# Minibinder design against ribosomal-protein-alanine N-acetyltransferase

The target is a TACK group ribosomal-protein-alanine N-acetyltransferase.

Target sequence: MLLKVVIRRARPSDLGGVVEVENLSFDRPYPPDLFYMFLLLHGDLFYVASVGGLIVGYVIATKRCSGVGHILSLAVRPEWRRRRIGSSLMKAVLEKLKSQGVDQVVLEVAVSNTRAIFFYESLGFQRTSVIKGYYPWGEDAYLMIKRLREDEH

Starting binder: DEAEEWRELIEFIERALEEIDSEENPEIKDFLERLLAFLKRMEERGRFSPEILYHAYEYLEELFRELGDPRDSRSVREFARRIRRRRF

Backbone model:
């Protein structure tokens, strides 16, 4: 039986699963207290992907005081990748940002992370500039921007 | 000292809240009050995360740049740079 992937807003009970996804996904995972802070401050922009109660991915965004949306983090469990879960998470949070009046969303991505860059480009993000030495290990980041306004035609 | 940096951030936010016109900036005031409550809760529990300091100062830098006070934005940027050098 195929289990359905559910995209929904994160709940406090999901934080353990989010931390698991984070630890499986990054060499330098964020600490659990940071995810707790994001849930408290940006809970309406914090989504999870769930399969049969298992958290398999998450996305967190913020709306900056300038009105610009910012994708803080996106991760999917390694064994669940390439099944459009990342796209579904991003679409949910971008739709929420759009409903809040955001017309521009930004993110940072390591210049060496070709797969993530291609993924974000497929969602309509464009590379605009380089942030030198952005990461603690000295790597540069691309600043990527997506406009949420509909094309006029 | 992580605890000292945490207390410094709390005091910085408390001063910012005294200066912000709540009638003109109610959403910003609300966010800062919630952030302050969170930081104080973590202080009580002895949980001092450099990652939280970094993200809080990044937000504050943008906030004070948008409000047009370059002294406040510059101070926040300088502090955020110190935190970034120590981090992961």
């Amino acid at each position: 039986m195929l289990l359905k992937v559910v995209i929904r807003r994160a709940r406090p009970s999901d934080l353990g699963g989010v931390v698991e996804v984070e630890n499986l996904s990054f060499d330098r995972p964020y600490p659990p207290d940071l995810f707790y802070m994001f849930l408290l401050l940006h809970g309406d922009l914090f989504y999870v992907a769930s399969v049969g109660g298992l958290i398999v991915g998450y996305v967190i965004a913020t709306k900056r005081c300038s009105g610009v949306g910012h994708i803080l983090s996106l991760a999917v469990r390694p064994e669940w990748r390439r099944r459009r879960i990342g796209s579904s998470l991003m679409k949910a949070v971008l739709e929420k940002l759009k409903s809040q009046g955001v017309d521009q969303v930004v993110l940072e991505v390591a210049v060496s992370n070709t797969r993530a860059i291609f993924f974000y480009e497929s969602l309509g993000f464009q590379r605009t500039s380089v942030i030198k030495g952005y990461y603690p290990w000295g790597e540069d980041a691309y600043l990527m921007i997506k406009r949420l306004r509909e094309d006029e035609h | 000292d992580e605890a000292e940096e945490w207390r410094e951030l709390i005091e910085f936010i408390e001063r910012a809240l005294e200066e912000i016109d709540s009638e003109e900036n109610p959403e910003i005031k609300d966010f800062l009050e919630r952030l302050l409550a969170f930081l104080k809760r973590m202080e009580e529990r002895g949980r001092f995360s450099p990652e939280i300091l970094y993200h809080a100062y990044e937000y504050l830098e943008e906030l004070f740049r948008e409000l047009g006070d370059p002294r406040d934005s510059r101070s926040v940027r300088e502090f955020a740079r110190r935190i970034r050098r120590r981090r992961f």

All structures and binding effects here are computed, not measured, and may be mistaken.

Step 1. I52M/H55R alters binder helix 3, where I52 rests against target D33, L34 and M37, and H55 against target L34 and F38. Predicted affinity decreases sharply, with no reliable pose. A charged arginine may suit this largely hydrophobic patch poorly, but the methionine could also be responsible.

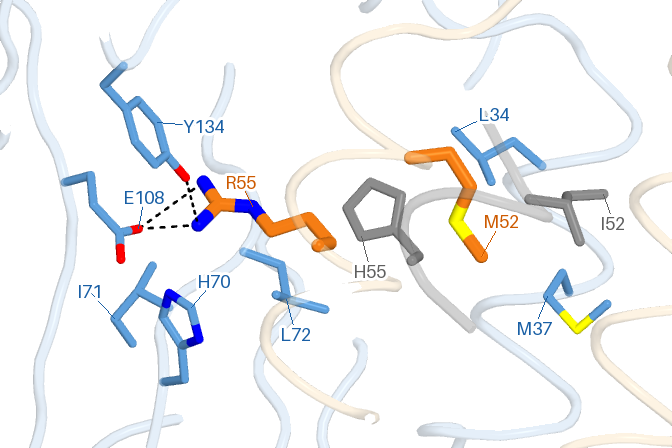
I52M/H55R near target L34, M37 and L72, with old side chains in gray, new ones in orange and target residues in blue. Each close-up shows one of several predicted models, with close polar atoms joined by dashes; the text follows the consensus of the predictions, so the two can differ.

Step 2. R47H replaces a binder loop arginine that forms a salt bridge with target D33. The variant is predicted to bind more weakly and cannot be placed with confidence. Histidine, shorter and mostly neutral, probably cannot maintain the charge pair.

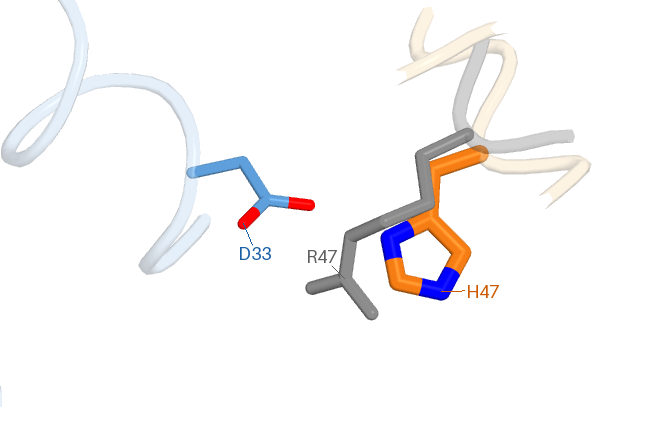
R47H beside target D33.

Step 3. F88Y adds a hydroxyl to the binder's last residue, which only grazes target R28 and P136. Predicted binding is essentially unchanged. Y88 settles against target P136, while binder M42 loses contact with target Y36, so gains and losses may cancel.

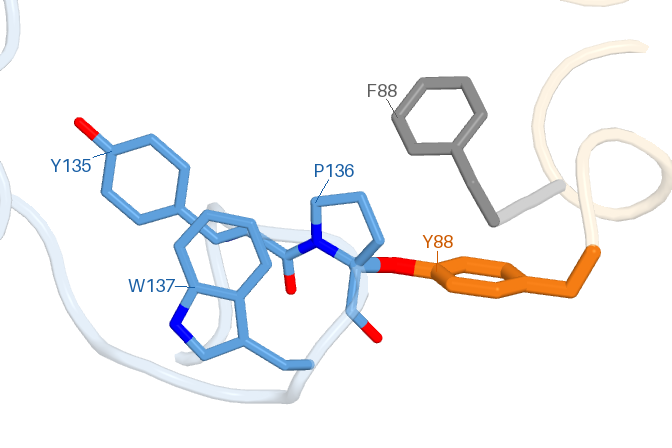
F88Y near target Y135, P136 and W137, with the old binder overlaid on the new pose.

Step 4. E62K reverses a charge on binder helix 3, where E62 forms a salt bridge with target R64 and a hydrogen bond with target S66. The predicted effect is strongly negative. No dependable pose emerges, plausibly because lysine turns attraction to the arginine into repulsion.

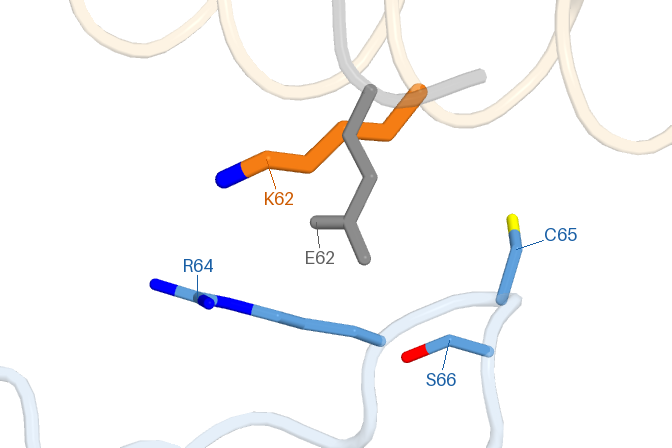
E62K beside target R64, C65 and S66.

Step 5. E62D shortens the same acid facing target R64 and S66. Predicted binding is improved, and this design becomes the parent, the basis for further changes. D62 lies against target R64 and C65 and hydrogen bonds to the C65 backbone. The shorter side chain seems to fit this loop better while keeping the negative charge.

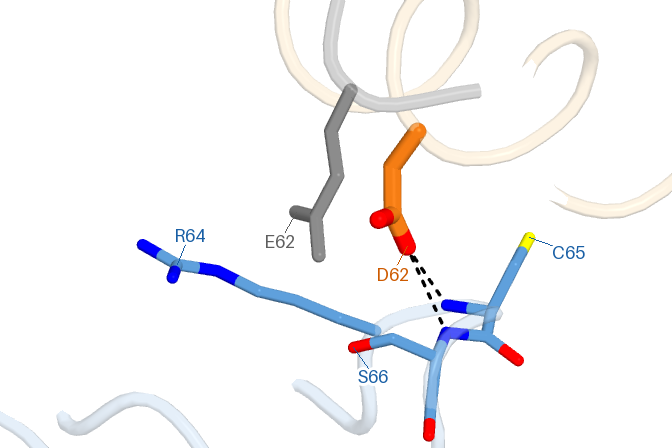
E62D beside target R64, C65 and S66.

Step 6. H55Y enlarges the helix 3 ring that touches target L34 and F38. It outperforms the parent in silico and is kept. Y55 contacts target M37, F38 and T62 and hydrogen bonds to target H42, although binder D62 slips off target R64. Tyrosine likely fills the hydrophobic patch more fully while offering its hydroxyl to a polar neighbor.

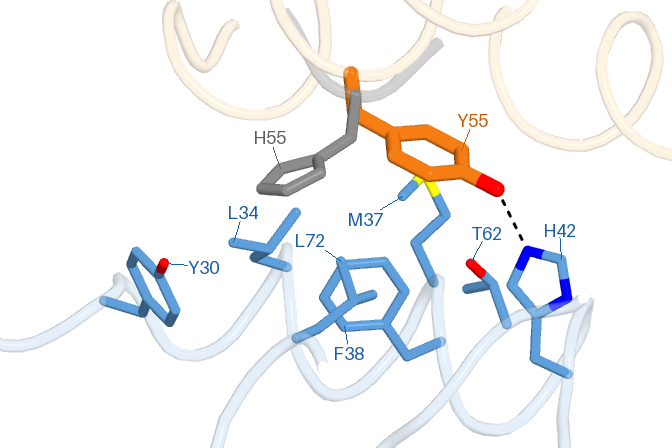
H55Y among target Y30, L34, M37, F38, H42 and T62.

Step 7. F38Y/R47H changes binder F38, which sits in helix 2 against target Y36, M37 and L40, along with the loop arginine paired with target D33. Predicted affinity stays about level, and neither change is kept. In a shifted pose, binder Y38 hydrogen bonds to the backbone of target D33, and binder H47 also bonds to that residue. These bonds may offset the lost salt bridge, though the parent also differs from that of step 2.

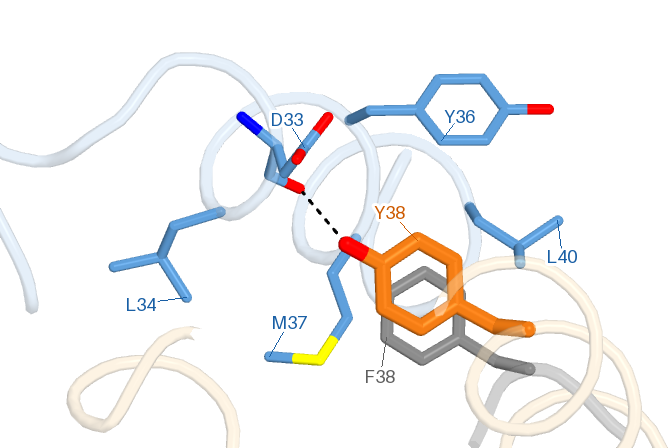
F38Y near target D33, Y36, M37 and L40.

Step 8. In F31K/Y59F, the outgoing helix 2 phenylalanine touches target L41 and H42, and the helix 3 tyrosine touches target C65. The pair is predicted to bind more tightly and is carried forward. The pose shifts: binder K31 hydrogen bonds to the backbone of target L41, binder F59 meets the same leucine, and binder Y55 switches its hydrogen bond from target H42 to Y30. Pairing both polar and nonpolar parts of L41 may help, but neither change can be credited alone.

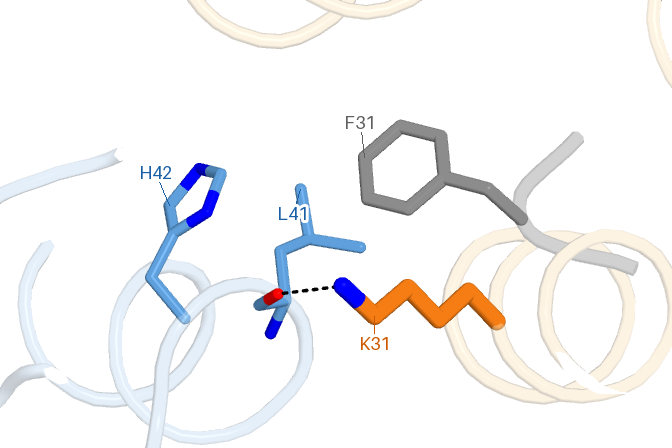
F31K beside target L41 and H42.

Step 9. R87H alters a residue in the binder's C-terminal tail that has no lasting target contact. The predicted effect is neutral. H87 reaches target F26, but this ring contact apparently adds little.

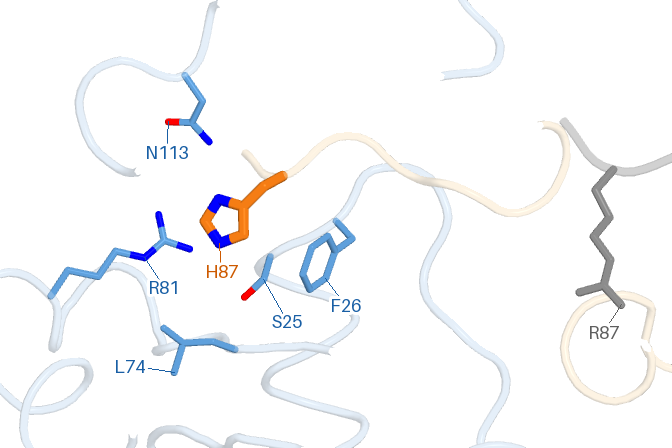
R87H near target F26, L74 and N113, with the old binder overlaid on the new pose.

Step 10. M42L/R65E/R87S changes a helix 2 methionine touching target D33 and two loop arginines without stable target partners. Predicted affinity increases, giving a new parent. Binder L42 stays on target D33, and binder E65 remains unpaired. Binder S87 tucks against target A110 and Y135, hydrogen bonding to the A110 backbone and to target N113, while binder R86 gains a salt bridge with target E22. A small serine may let the tail sit closer, though its contribution is not isolated.

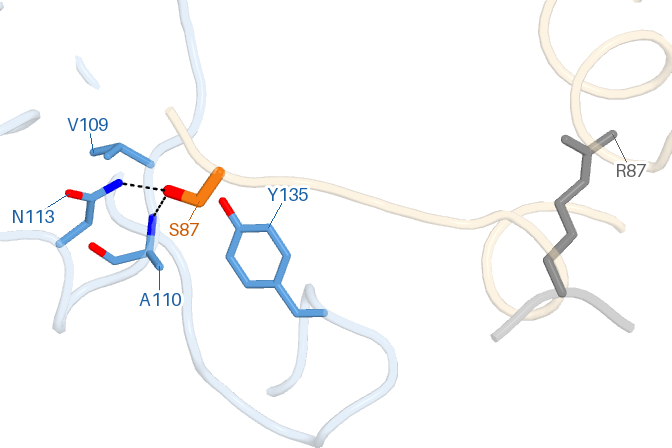
R87S among target V109, A110, N113 and Y135, with the old binder overlaid on the new pose.

Step 11. R85A/R86F removes two tail arginines. Binder R85 lies along target Y134, Y135 and P136, while binder R86 pairs with target E22, touches F26 and hydrogen bonds to Y30, Y58 and S73. Predicted binding barely moves, and the parent stays. The pose shifts, bringing binder F86 onto target L74 and Y120 and binder E58 into a salt bridge with target R64, as binder S87 loses its hydrogen bonds. The tail seems able to trade polar contacts for hydrophobic ones.

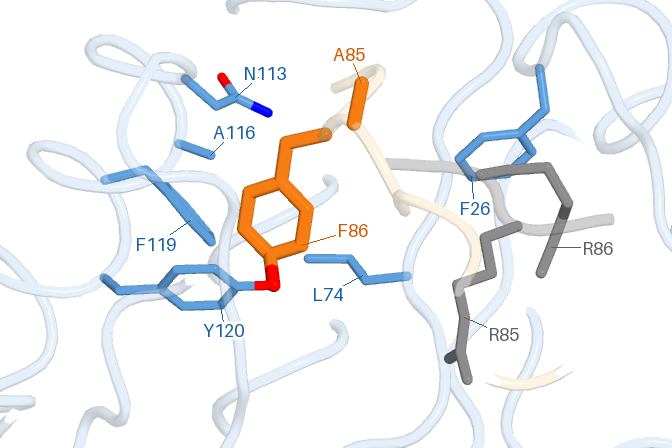
R85A/R86F near target F26, L74 and Y120, with the old binder overlaid on the new pose.

Step 12. I52V trims the helix 3 side chain that meets target D33, L34 and M37. It matches the parent in silico and is not kept. V52 retains target D33 and L34 but falls short of M37, suggesting that a smaller branched hydrophobe suffices.

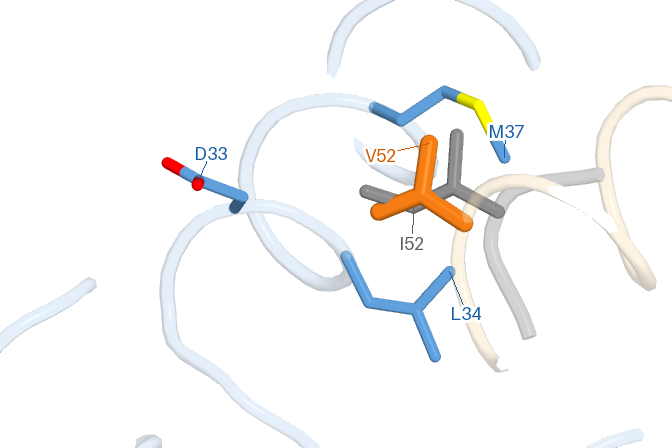
I52V beside target D33, L34 and M37.

Step 13. L35F/I52D/R85Q changes binder L35 on target M37, binder I52 on target D33, L34 and M37, and binder R85 along target Y134 to P136. Predicted binding is greatly reduced, and no convincing pose is found. Aspartate is a likely culprit, since it would bring negative charge near target D33 and into a hydrophobic patch, but the other changes may contribute.

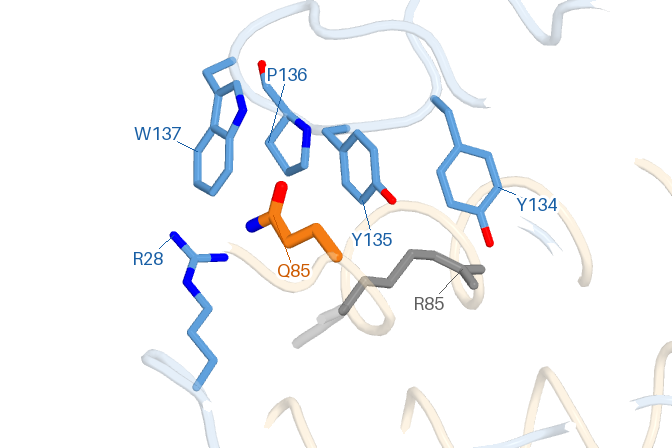
R85Q near target Y134, Y135 and P136.

Step 14. F59R puts a charged side chain in place of the helix 3 ring on target L41. It underperforms the parent in silico by a wide margin. R59 contacts target L41, H42 and T62, but binder K31 loses target L41 and binder I52 loses target M37. Holding a charge here without an acidic partner probably costs more than the added contacts return.

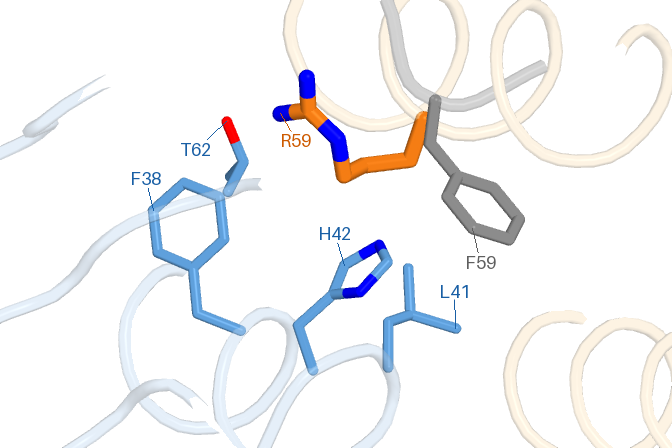
F59R among target F38, L41, H42 and T62.

Step 15. R86F alone replaces the tail arginine linked to target E22, F26, Y30, Y58 and S73. Predicted affinity is little changed. F86 now lies against target W137 and forms backbone hydrogen bonds with target D27, while binder S87 leaves target A110 and Y135. This placement differs from step 11, which suggests an adaptable tail.

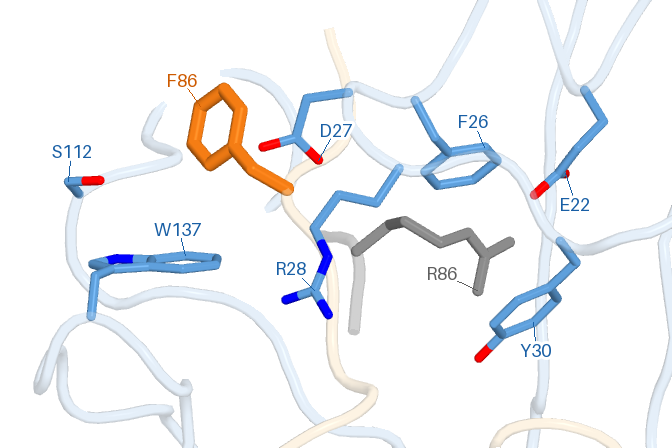
R86F near target E22, F26, D27 and W137.

Step 16. R85A alone removes the tail side chain running along target Y134 to P136. The variant is predicted to bind about as tightly as the parent. A85 only brushes target P136, but binder R84 gains a hydrogen bond to the target Y134 backbone, perhaps compensating.

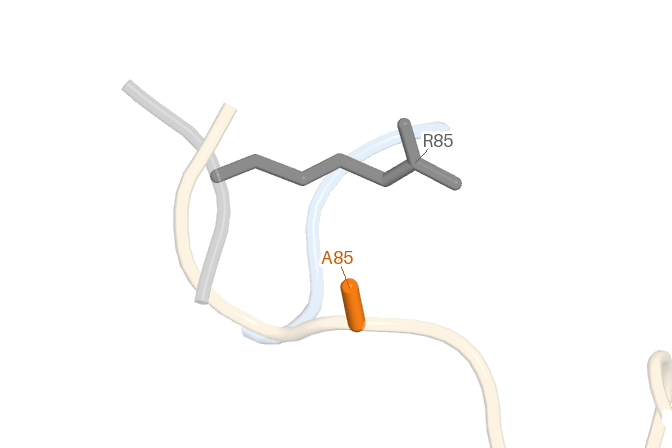
R85A with the old binder overlaid on the new pose and no target residue near enough to draw.

Step 17. R34K/I52V shortens a helix 2 residue touching target L40 and the isoleucine on target D33, L34 and M37. Predicted binding is effectively unchanged, so the parent stands. Binder K34 hardly reaches target L40, which binder F38 now covers, and binder V52 again lacks target M37. Binder R86 also lets go of target E22, another sign that this salt bridge is dispensable.

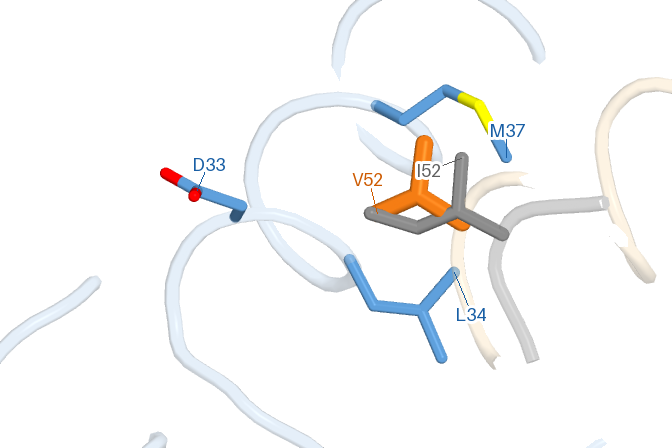
I52V against target D33, L34 and M37.

The best design overall comes from step 10 and carries F31K/M42L/H55Y/Y59F/E62D/R65E/R87S. It is predicted to bind much more tightly than the starting binder, with a confidently modelled interface in which binder D62 forms a salt bridge with target R64.

Final binder: DEAEEWRELIEFIERALEEIDSEENPEIKDKLERLLAFLKRLEERGRFSPEILYYAYEFLEDLFEELGDPRDSRSVREFARRIRRRSF

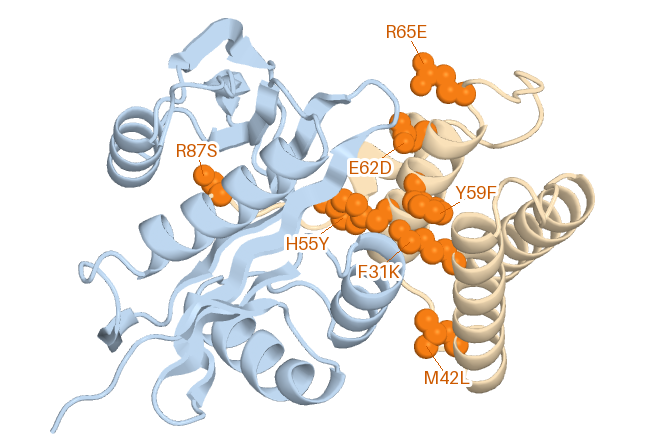
The final complex, with the target in pale blue, the binder in pale orange and side chains that differ from the start as orange spheres.

The predictions favor hydrophobic coverage of target L34, M37, F38 and L41 by binder helices 2 and 3. On the binder, that means isoleucine or valine at 52, tyrosine at 55 and an aromatic ring at 59, supported by L35 and F38. Around this core, they favor an acid at binder 62 facing target R64, preferably aspartate, and arginine at binder 47 facing target D33. Binder K31 and S87 add hydrogen bonds to the target backbone, though each is favored only as part of a combination.

The clearest things to avoid are lysine at binder 62 and arginine at binder 59. Aspartate at 52 and arginine at 55 are also suspect, but appear only alongside other changes. The binder's tail, from 85 to 88, makes extensive contacts yet tolerates varied side chains with little predicted effect.